Researcher: The target is an RlpA-like protein double-psi beta-barrel domain-containing protein from Helotiales, possibly one domain of a longer chain. Target sequence: MTYYEAGLGACGLTNNGTTDKVVALPHVLMGPLSNTNPYCGKTITIKCPSTGKTTTATVVDKCMGCNDYAIDLSNAAFLDLDELAIGRTNATWWFN
The binder is a nanobody, numbered straight along the chain shown. Starting sequence: EVQLVESGGGLVQAGGSLRLSCVASGIGASVDTMAWYRQPPGNERDWVATIFRESLLYADSVKGRFTVSRDNAKNTLYLQMNSLEPEDTATYYCWDIRNEIWGQGTLVTVSS

Predicted starting complex, target first:
Amino acid sequence: MTYYEAGLGACGLTNNGTTDKVVALPHVLMGPLSNTNPYCGKTITIKCPSTGKTTTATVVDKCMGCNDYAIDLSNAAFLDLDELAIGRTNATWWFN
Amino acid sequence: EVQLVESGGGLVQAGGSLRLSCVASGIGASVDTMAWYRQPPGNERDWVATIFRESLLYADSVKGRFTVSRDNAKNTLYLQMNSLEPEDTATYYCWDIRNEIWGQGTLVTVSS
């Protein structure tokens, strides 16, 4: 997992990444539809194996630079799991 | 390269059931991360369901009526459709999430 500066996302919502626990999913998972993306508004649970911490986040964006099933978290969501200084760490996540 | 072939479509009366199959073939083919979409006549393609590892997701319009399953040994994805309604009439497509590939589609027609 990494973190990003949340704002206007692919789901058409604007989020404050300091307060909102939101996530951008890999673009291949978000899929090919030109209309409203069906994953928008769904929630995931994220576990950080190195800290043992968990959090939840709402899908609001598409991560074009995420490889495989890597996810990109708002600062609020990432800070539940680890310090921002780490930049990138492992995560296990699943849909609720 | 991966190819997807849907089958099991046909004409069914309202309240009836059908099971669709999607067979994945080719080098690297799998059915562990797949989705079902449908395109009603004259409309855009809509999401129906997703199987992502151990997670199953359904569109609200099909929850409780449709069930996704898979047989990894046969590289086959299934969509069990129960309590079919005329609004379920569409061409149904499977989608390989990892490879970003569509199948050719199978037509389901639900008569009232």
């Amino acid at each position: 997992m990494t973190y990003y500066e949340a704002g206007l996302g692919a789901c058409g919502l604007t989020n404050n990444g300091t307060t909102d626990k939101v996530v951008a999913l890999p673009h291949v998972l978000m899929g090919p539809l030109s209309n409203t993306n069906p994953y928008c508004g769904k929630t995931i649970t994220i576990k950080c194996p190195s800290t043992g911490k968990t959090t939840t986040a709402t899908v609001v964006d598409k991560c074009m630079g995420c490889n495989d099933y890597a996810i990109d978290l708002s600062n609020a969501a990432f800070l539940d799991l680890d310090e921002l200084a780490i930049g990138r760490t492992n995560a296990t996540w699943w849909f609720n | 390269e991966v190819q997807l072939v849907e089958s099991g479509g046909g004409l069914v009366q309202a309240g009836g059931s059908l099971r669709l199959s999607c067979v994945a073939s080719g080098i690297g083919a799998s059915v562990d991360t797949m989705a079902w979409y449908r395109q009603p006549p004259g409309n855009e393609r809509d999401w129906v369901a997703t199987i992502f590892r151990e997670s199953l997701l359904y569109a609200d319009s099909v929850k409780g009526r449709f069930t996704v399953s898979r047989d990894n040994a046969k590289n086959t994805l299934y969509l069990q459709m129960n309590s079919l309604e005329p609004e379920d009439t569409a061409t149904y497509y499977c989608w390989d999430i990892r490879n970003e590939i569509w199948g050719q589609g199978t037509l389901v027609t639900v008569s009232s």
Which part of the target is in question?

Modeller: A largely greasy, aromatic patch. A short helix supplies His27, Val28 and Leu29. Strands supply Pro26, Lys42, Trp93, Trp94 and Phe95. Loops add Gly31, Pro32, Leu33, Asn35, Pro38, Tyr39, Asp68 and Tyr69. The starting nanobody has no trustworthy docked position there, so its contacts can't be read. Structures and outcomes alike are computed, not measured: each sequence change is judged by how a structure prediction model scores the interface.

Researcher: The starting design is the template, then. Take Thr33Val in CDR1, which swaps a hydroxyl for a methyl group. What happens?

Modeller: Computed binding stays about level, so the template is unchanged. Neither version has a reliable pose, so the contacts can't say why. The substitution makes the side chain greasier at nearly the same size, and that alone doesn't move the prediction.

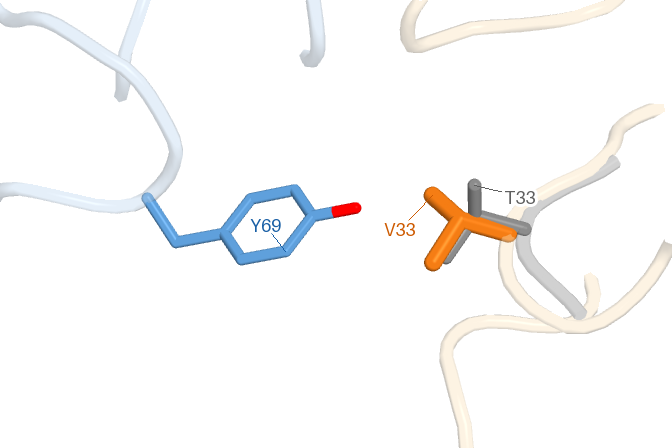
Close-up of Thr33Val, with the old side chain gray, the new one orange and the target's Tyr69 blue. The close-ups each come from a single predicted structure, whose polar contacts are dashed; the text counts only contacts that most of the models share.

Researcher: Next, a double mutant, Phe52Pro/Ile97Tyr. Position 52 is in CDR2 and 97 is in CDR3. One loses an aromatic ring and the other gains one.

Modeller: This mutant is predicted to bind worse, and the template stays. No dependable contacts exist before or after. Proline removes the ring at 52 and stiffens the backbone, which may hurt, but the two substitutions came together and the loss can't be assigned to either.

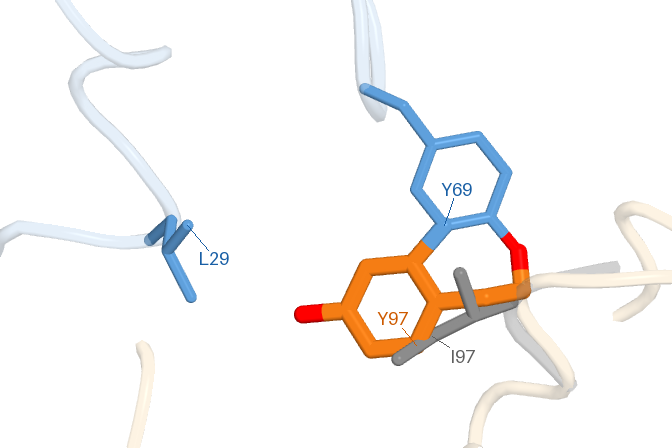
Close-up of Ile97Tyr, with the old binder laid onto the new pose and the target's Leu29 and Tyr69 drawn.

Researcher: What about Ser55Asn/Leu57Ala, both in CDR2? That gives a larger polar group at 55 and a smaller greasy one at 57.

Modeller: The score hardly moves, so the template is kept. With no settled pose on either side, there are no contacts to interpret. The two changes could each be neutral or could offset one another.

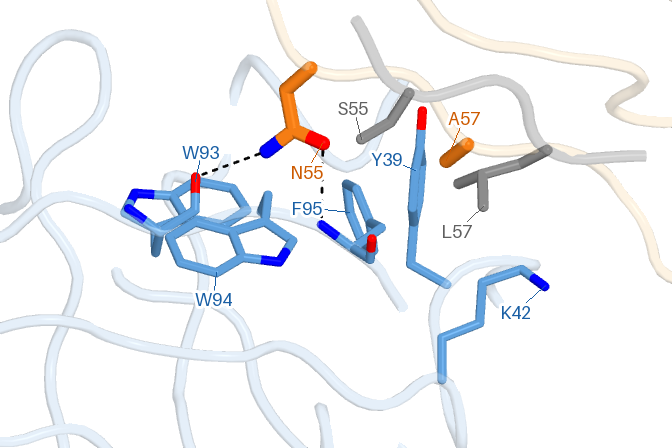
Close-up of Ser55Asn and Leu57Ala, with the target's Tyr39, Lys42, Trp93, Trp94 and Phe95 drawn.

Researcher: And Thr50Ser/Ser55Thr, again in CDR2? One side chain loses a methyl group and the other gains one, while both keep a hydroxyl.

Modeller: Together they are computed to be unfavorable, and the template carries on unchanged. The pose is still unreliable, so the contacts offer no explanation. Even small, conservative changes can cost something in this loop, though which of the two matters is unknown.

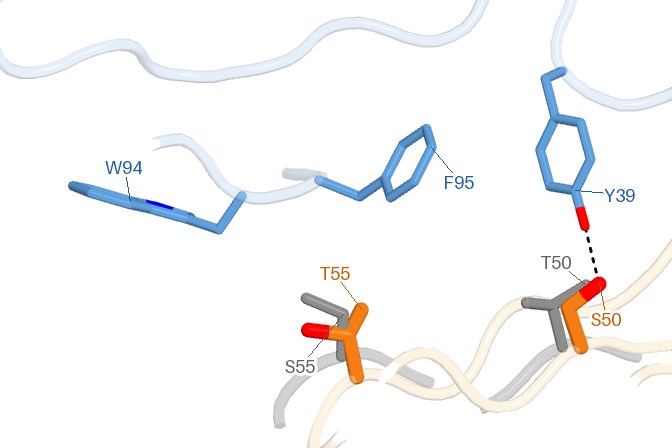
Close-up of Thr50Ser and Ser55Thr, with the target's Tyr39, Trp94 and Phe95 drawn.

Researcher: Now Ser55Leu/Trp95Phe. Position 55 becomes greasy, and 95, in CDR3, keeps an aromatic ring but a smaller one.

Modeller: The modelled interaction gets weaker, and the template remains as it was. Nothing can be read from contacts here either. Less aromatic surface at 95 might matter, or a greasy group at 55 might be unwelcome; the pair doesn't separate these.

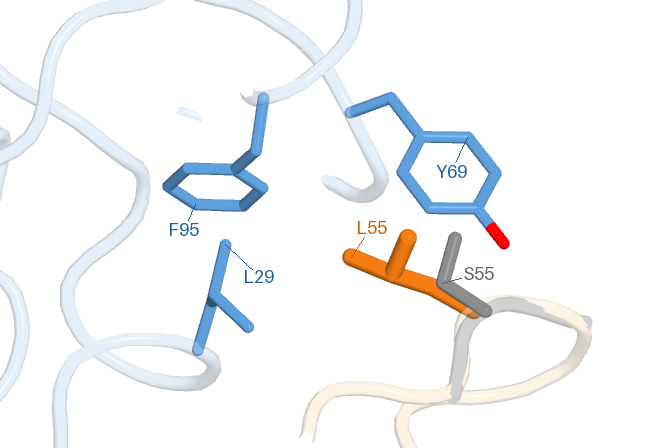
Close-up of Ser55Leu, with the old binder laid onto the new pose and the target's Leu29, Tyr69 and Phe95 drawn.

Researcher: Here is a single substitution: Leu57Lys, putting a positive charge in CDR2 where there was a greasy side chain.

Modeller: It is inferior by the score, so leucine stays in the template. This time the effect belongs to one position. No firm contacts back it up, but a likely reason is that a charged side chain suits a greasy, aromatic surface less well than leucine does.

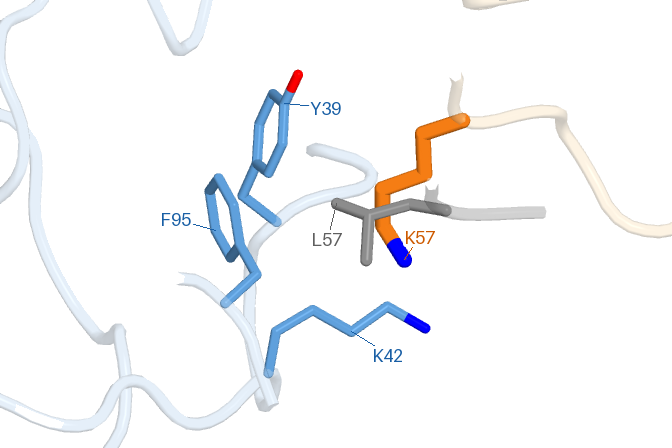
Close-up of Leu57Lys, with the target's Tyr39, Lys42 and Phe95 drawn.

Researcher: Then Phe52Tyr/Ser55Asp. In CDR2, position 52 keeps its ring and gains a hydroxyl, while 55 gains a negative charge.

Modeller: This mutant is predicted to bind better and becomes the new template. It also brings a pose whose contacts can be read. Tyr52 lies against the target's Leu29, Tyr69 and Trp93. Asp55 sits against Trp94 and Phe95, and its side chain hydrogen-bonds to the backbone of Phe95. That bond is a plausible source of the gain, but the substitutions arrived together, so neither can claim it alone.

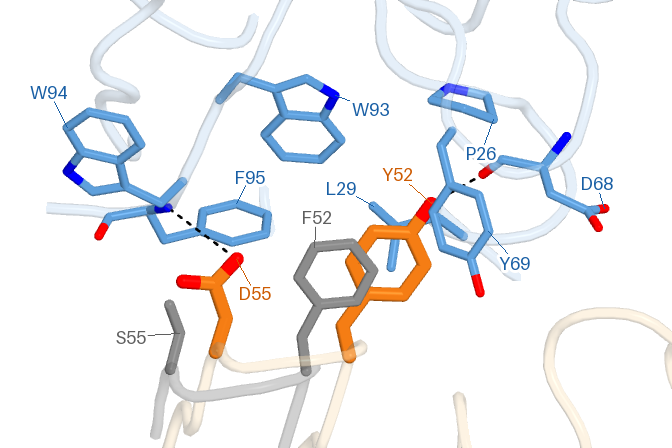
Close-up of Phe52Tyr and Ser55Asp, with the target's Pro26, Leu29, Asp68, Tyr69, Trp93, Trp94 and Phe95 drawn.

Researcher: With contacts visible, consider Arg53Met/Leu57Phe. In the template, Arg53 rests against the target's Tyr69, and Leu57 against Tyr39 and Phe95. Both new side chains are greasy, and the one at 57 is bulkier.

Modeller: Computed binding drops sharply, and the template is retained. The reliable pose vanishes, taking the contacts of both residues with it. Phenylalanine may be too large for the space leucine fills, and methionine gives up arginine's charge; either could be to blame.

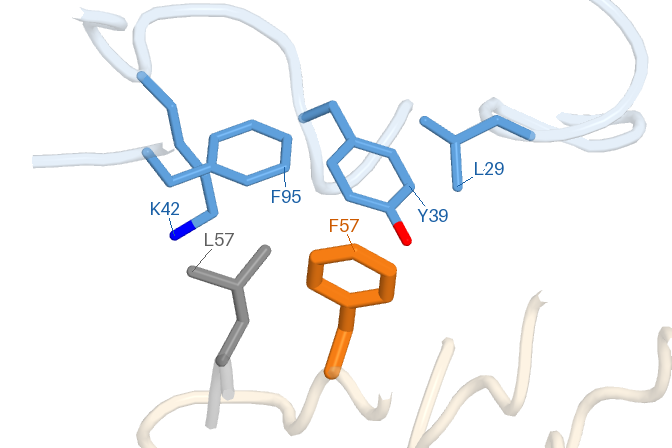
Close-up of Leu57Phe, with the target's Leu29, Tyr39, Lys42 and Phe95 drawn.

Researcher: How about Thr50Ala/Arg98Met? In the template, Thr50 of CDR2 hydrogen-bonds to the target's Tyr39, and Arg98 of CDR3 lies against Asp68.

Modeller: The pair is predicted to bind worse, so both original residues stay. Neither new side chain has a dependable contact. Alanine cannot make a side-chain hydrogen bond, and methionine has no charge to offer Asp68. Either loss fits the result, and the mutant doesn't tell them apart.

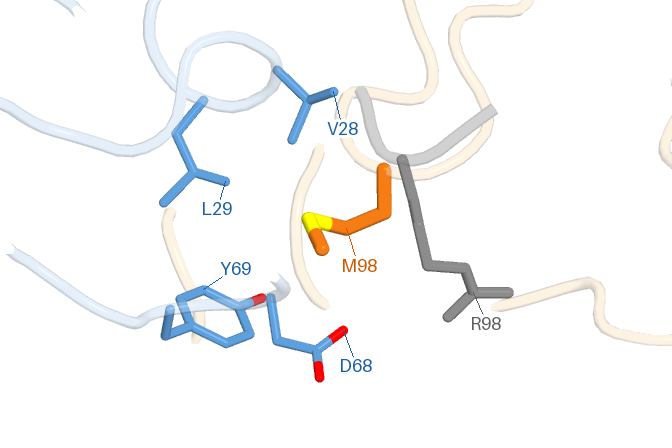
Close-up of Arg98Met, with the target's Val28, Leu29, Asp68 and Tyr69 drawn.

Researcher: Arg98 can also become proline: Tyr52Phe/Arg98Pro. That removes the hydroxyl at 52 and the charge at 98.

Modeller: The modelled interaction gets stronger, and this mutant becomes the template. Phe52 keeps Leu29, Tyr69 and Trp93 and adds Phe95. Pro98 gives up the contact with Asp68 and has only slight ones with Val28 and Tyr69. Elsewhere, the binder's framework residue Tyr37 now rests against the target's Pro32. So the charge at 98 is not essential in this setting, though the credit for the gain is shared.

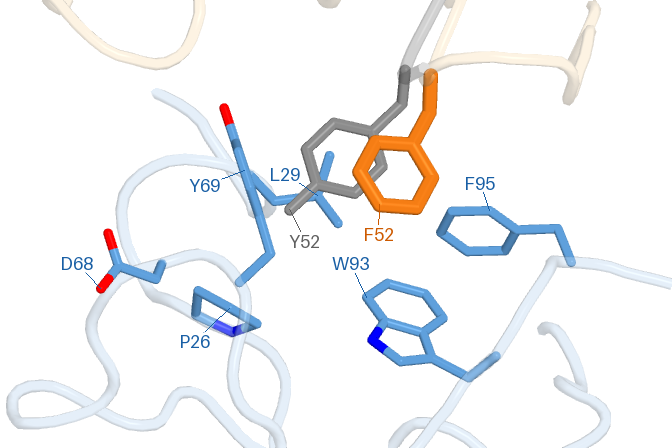
Close-up of Tyr52Phe, with the target's Pro26, Leu29, Asp68, Tyr69, Trp93 and Phe95 drawn.

Researcher: What does Leu57Thr/Pro98Asn do? Leu57 still touches Tyr39 and Phe95, while Pro98 makes only those slight contacts. Both replacements are polar.

Modeller: It is far inferior by the score, and the template holds. The trustworthy pose is lost, and with it the contacts at both positions. Threonine offers less greasy surface than leucine, which probably hurts beside Tyr39 and Phe95, but the asparagine may contribute too.

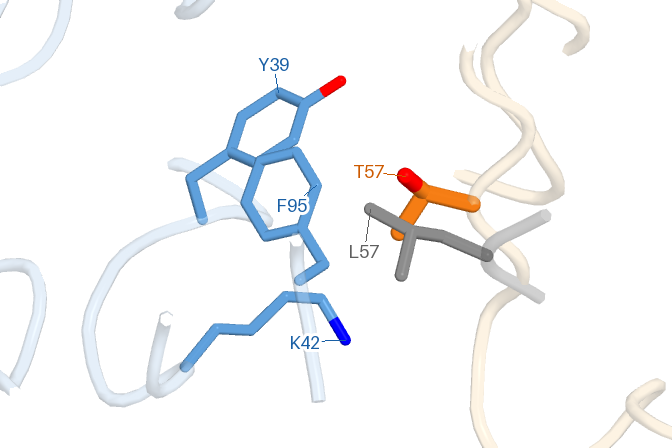
Close-up of Leu57Thr, with the target's Tyr39, Lys42 and Phe95 drawn.

Researcher: Asp55Phe/Glu100Ile trades two negative charges for greasy side chains. Asp55 has its hydrogen bond to the backbone of Phe95 and its contacts with Trp94 and Phe95; Glu100, in CDR3, lies against Val28. Does the added grease help?

Modeller: No, the mutant is computed to be strongly unfavorable, and the template is unchanged. No reliable contact survives at either position. Phenylalanine cannot replace the side-chain hydrogen bond Asp55 makes, which is a reasonable explanation, but losing Glu100 could also count.

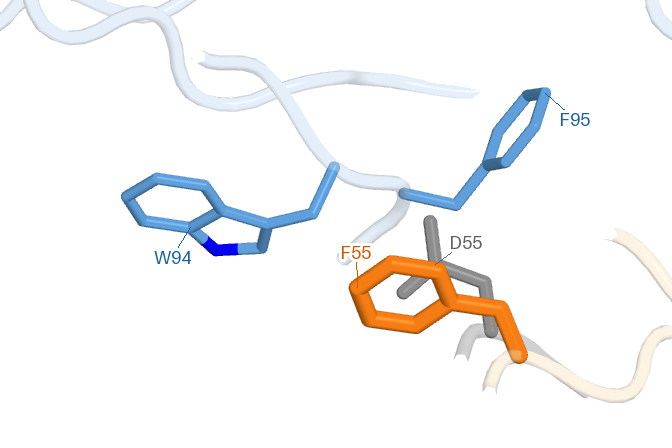
Close-up of Asp55Phe, with the target's Trp94 and Phe95 drawn.

Researcher: A gentler change at 55, then: Asp55Asn/Pro98Leu. Asparagine is about the same size as aspartate but uncharged, and leucine is greasier and more flexible than proline.

Modeller: Computed binding goes down, so the template is kept. Asn55 still hydrogen-bonds to the backbone of Phe95 and touches that residue, but it loses Trp94. Leu98 gains Asp68 and Tyr69, and the binder's Thr33 picks up a hydrogen bond to Tyr69, while Ile97 lets go of Val28. Keeping the bond at 55 is therefore not enough to save the mutant. The missing charge may matter, but Pro98Leu clouds the answer.

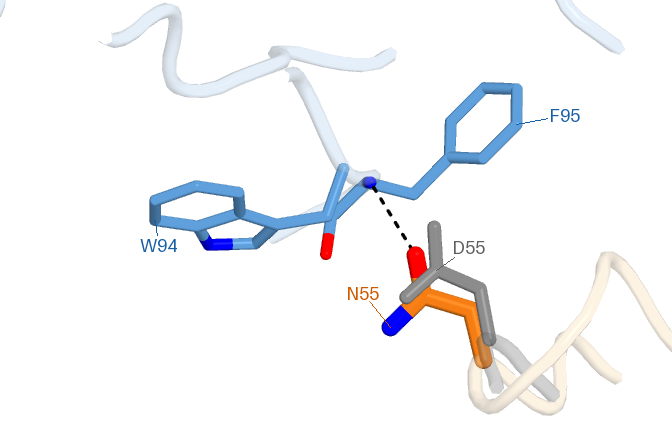
Close-up of Asp55Asn, with the target's Trp94 and Phe95 drawn.

Researcher: Ile97Leu is as mild as substitutions get: same atoms, different branching. In the template, Ile97 of CDR3 rests against the target's Val28 and Leu29.

Modeller: Even so, the loss is large, and isoleucine stays. The confident pose disappears along with both contacts. Since this is a single substitution, the effect belongs to position 97. Greasiness barely changes, so side-chain shape is the likelier reason.

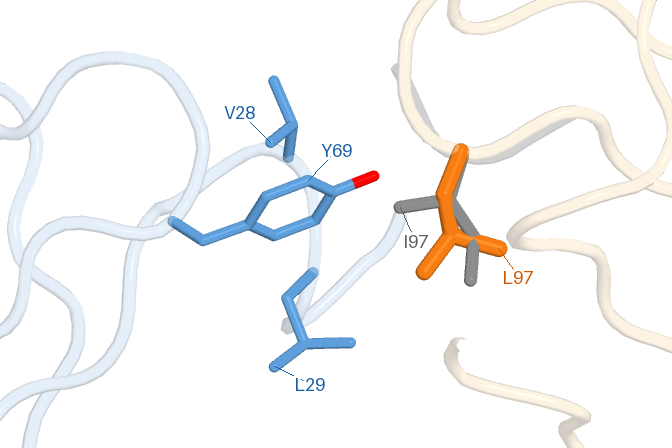
Close-up of Ile97Leu, with the target's Val28, Leu29 and Tyr69 drawn.

Researcher: Back to CDR1 with Thr33Asp. Thr33 makes only a faint contact with the target's Tyr69, and aspartate brings a negative charge.

Modeller: The mutant is superior by the score and becomes the template. Asp33 hydrogen-bonds to Tyr69 and sits firmly against it, and the binder's Ile97 now reaches Tyr69 as well. The gain belongs to this one substitution, and the new polar contact with the tyrosine is its probable source.

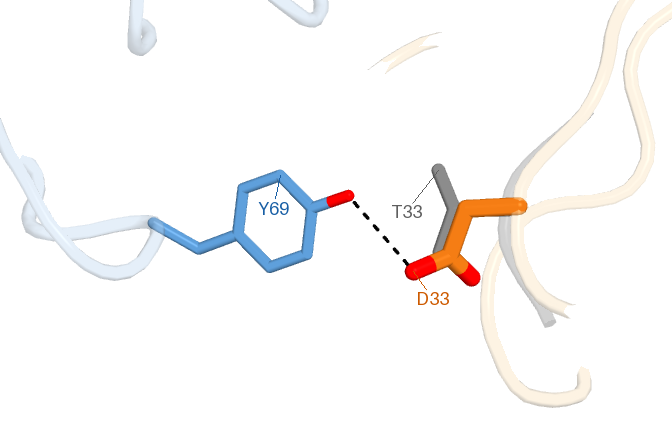
Close-up of Thr33Asp, with the target's Tyr69 drawn.

Researcher: Finally for CDR2 and CDR3 together, Phe52Tyr/Asn99Arg. This restores the hydroxyl at 52 and puts a positive charge at 99, where asparagine has no lasting contact with the target.

Modeller: It is predicted to bind better, and it replaces the template. The contacts don't explain why. Tyr52 keeps Leu29, Tyr69 and Trp93 but loses Phe95, Arg99 finds no lasting partner, and Ile97 loses Tyr69. The benefit can't be assigned to either substitution.

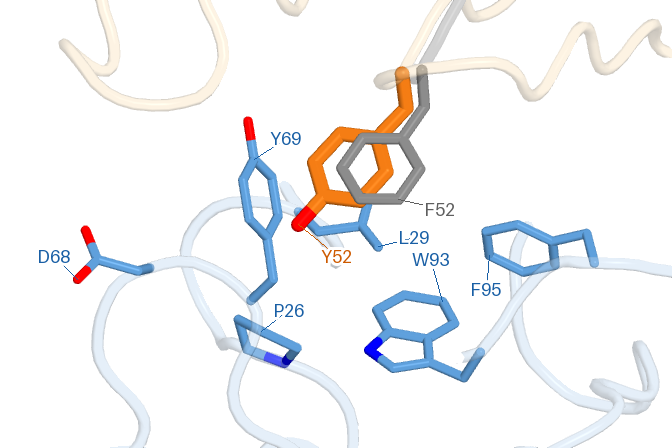
Close-up of Phe52Tyr, with the target's Pro26, Leu29, Asp68, Tyr69, Trp93 and Phe95 drawn.

Researcher: Which design is best overall?

Modeller: That mutant, the current template. It is predicted to bind far better than the starting design, with a confident modelled interface. Best design: EVQLVESGGGLVQAGGSLRLSCVASGIGASVDDMAWYRQPPGNERDWVATIYREDLLYADSVKGRFTVSRDNAKNTLYLQMNSLEPEDTATYYCWDIPREIWGQGTLVTVSS

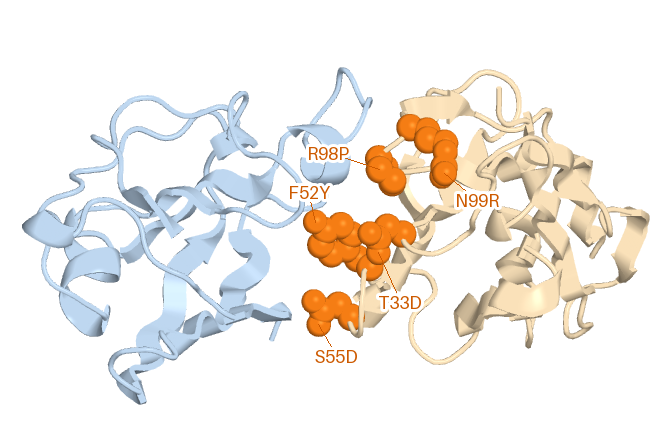
The whole final complex, with the target pale blue, the binder pale orange and the side chains that differ from the start shown as orange spheres.

Researcher: So what does this target want from a binder?

Modeller: The predictions favor a CDR2 that mixes greasy and polar groups. Position 52 wants an aromatic ring against Leu29, Tyr69 and Trp93; tyrosine and phenylalanine both appear in improved designs. Position 55 seems to want aspartate, for the backbone of Phe95 and the side of Trp94. Asparagine and phenylalanine there both came with losses, though always beside another change. Position 57 favors leucine against Tyr39 and Phe95: lysine is worse on its own, and phenylalanine and threonine sit in mutants that fare far worse. Keeping Thr50, which hydrogen-bonds to Tyr39, and Arg53, which reaches Tyr69 and the backbone of Trp93, looks prudent.

In CDR1, aspartate at 33 is favored for its hydrogen bond to Tyr69. In CDR3, isoleucine at 97 fits Val28 and Leu29, and even leucine is costly. Proline at 98 is the best seen, and arginine at 99 is acceptable, but the reasons for both are unclear. Trp95, Tyr37 and Trp102 meet Pro32, Trp47 meets Pro38 and Lys42, and Glu100 meets Val28; these are sensible to keep, though little tested or not tested at all.

What to avoid is a charge at 57, a change of shape at 97, and the idea that more grease always helps on a greasy surface. The favored pattern is well-fitted greasy side chains, with a few polar ones placed where they can hydrogen-bond.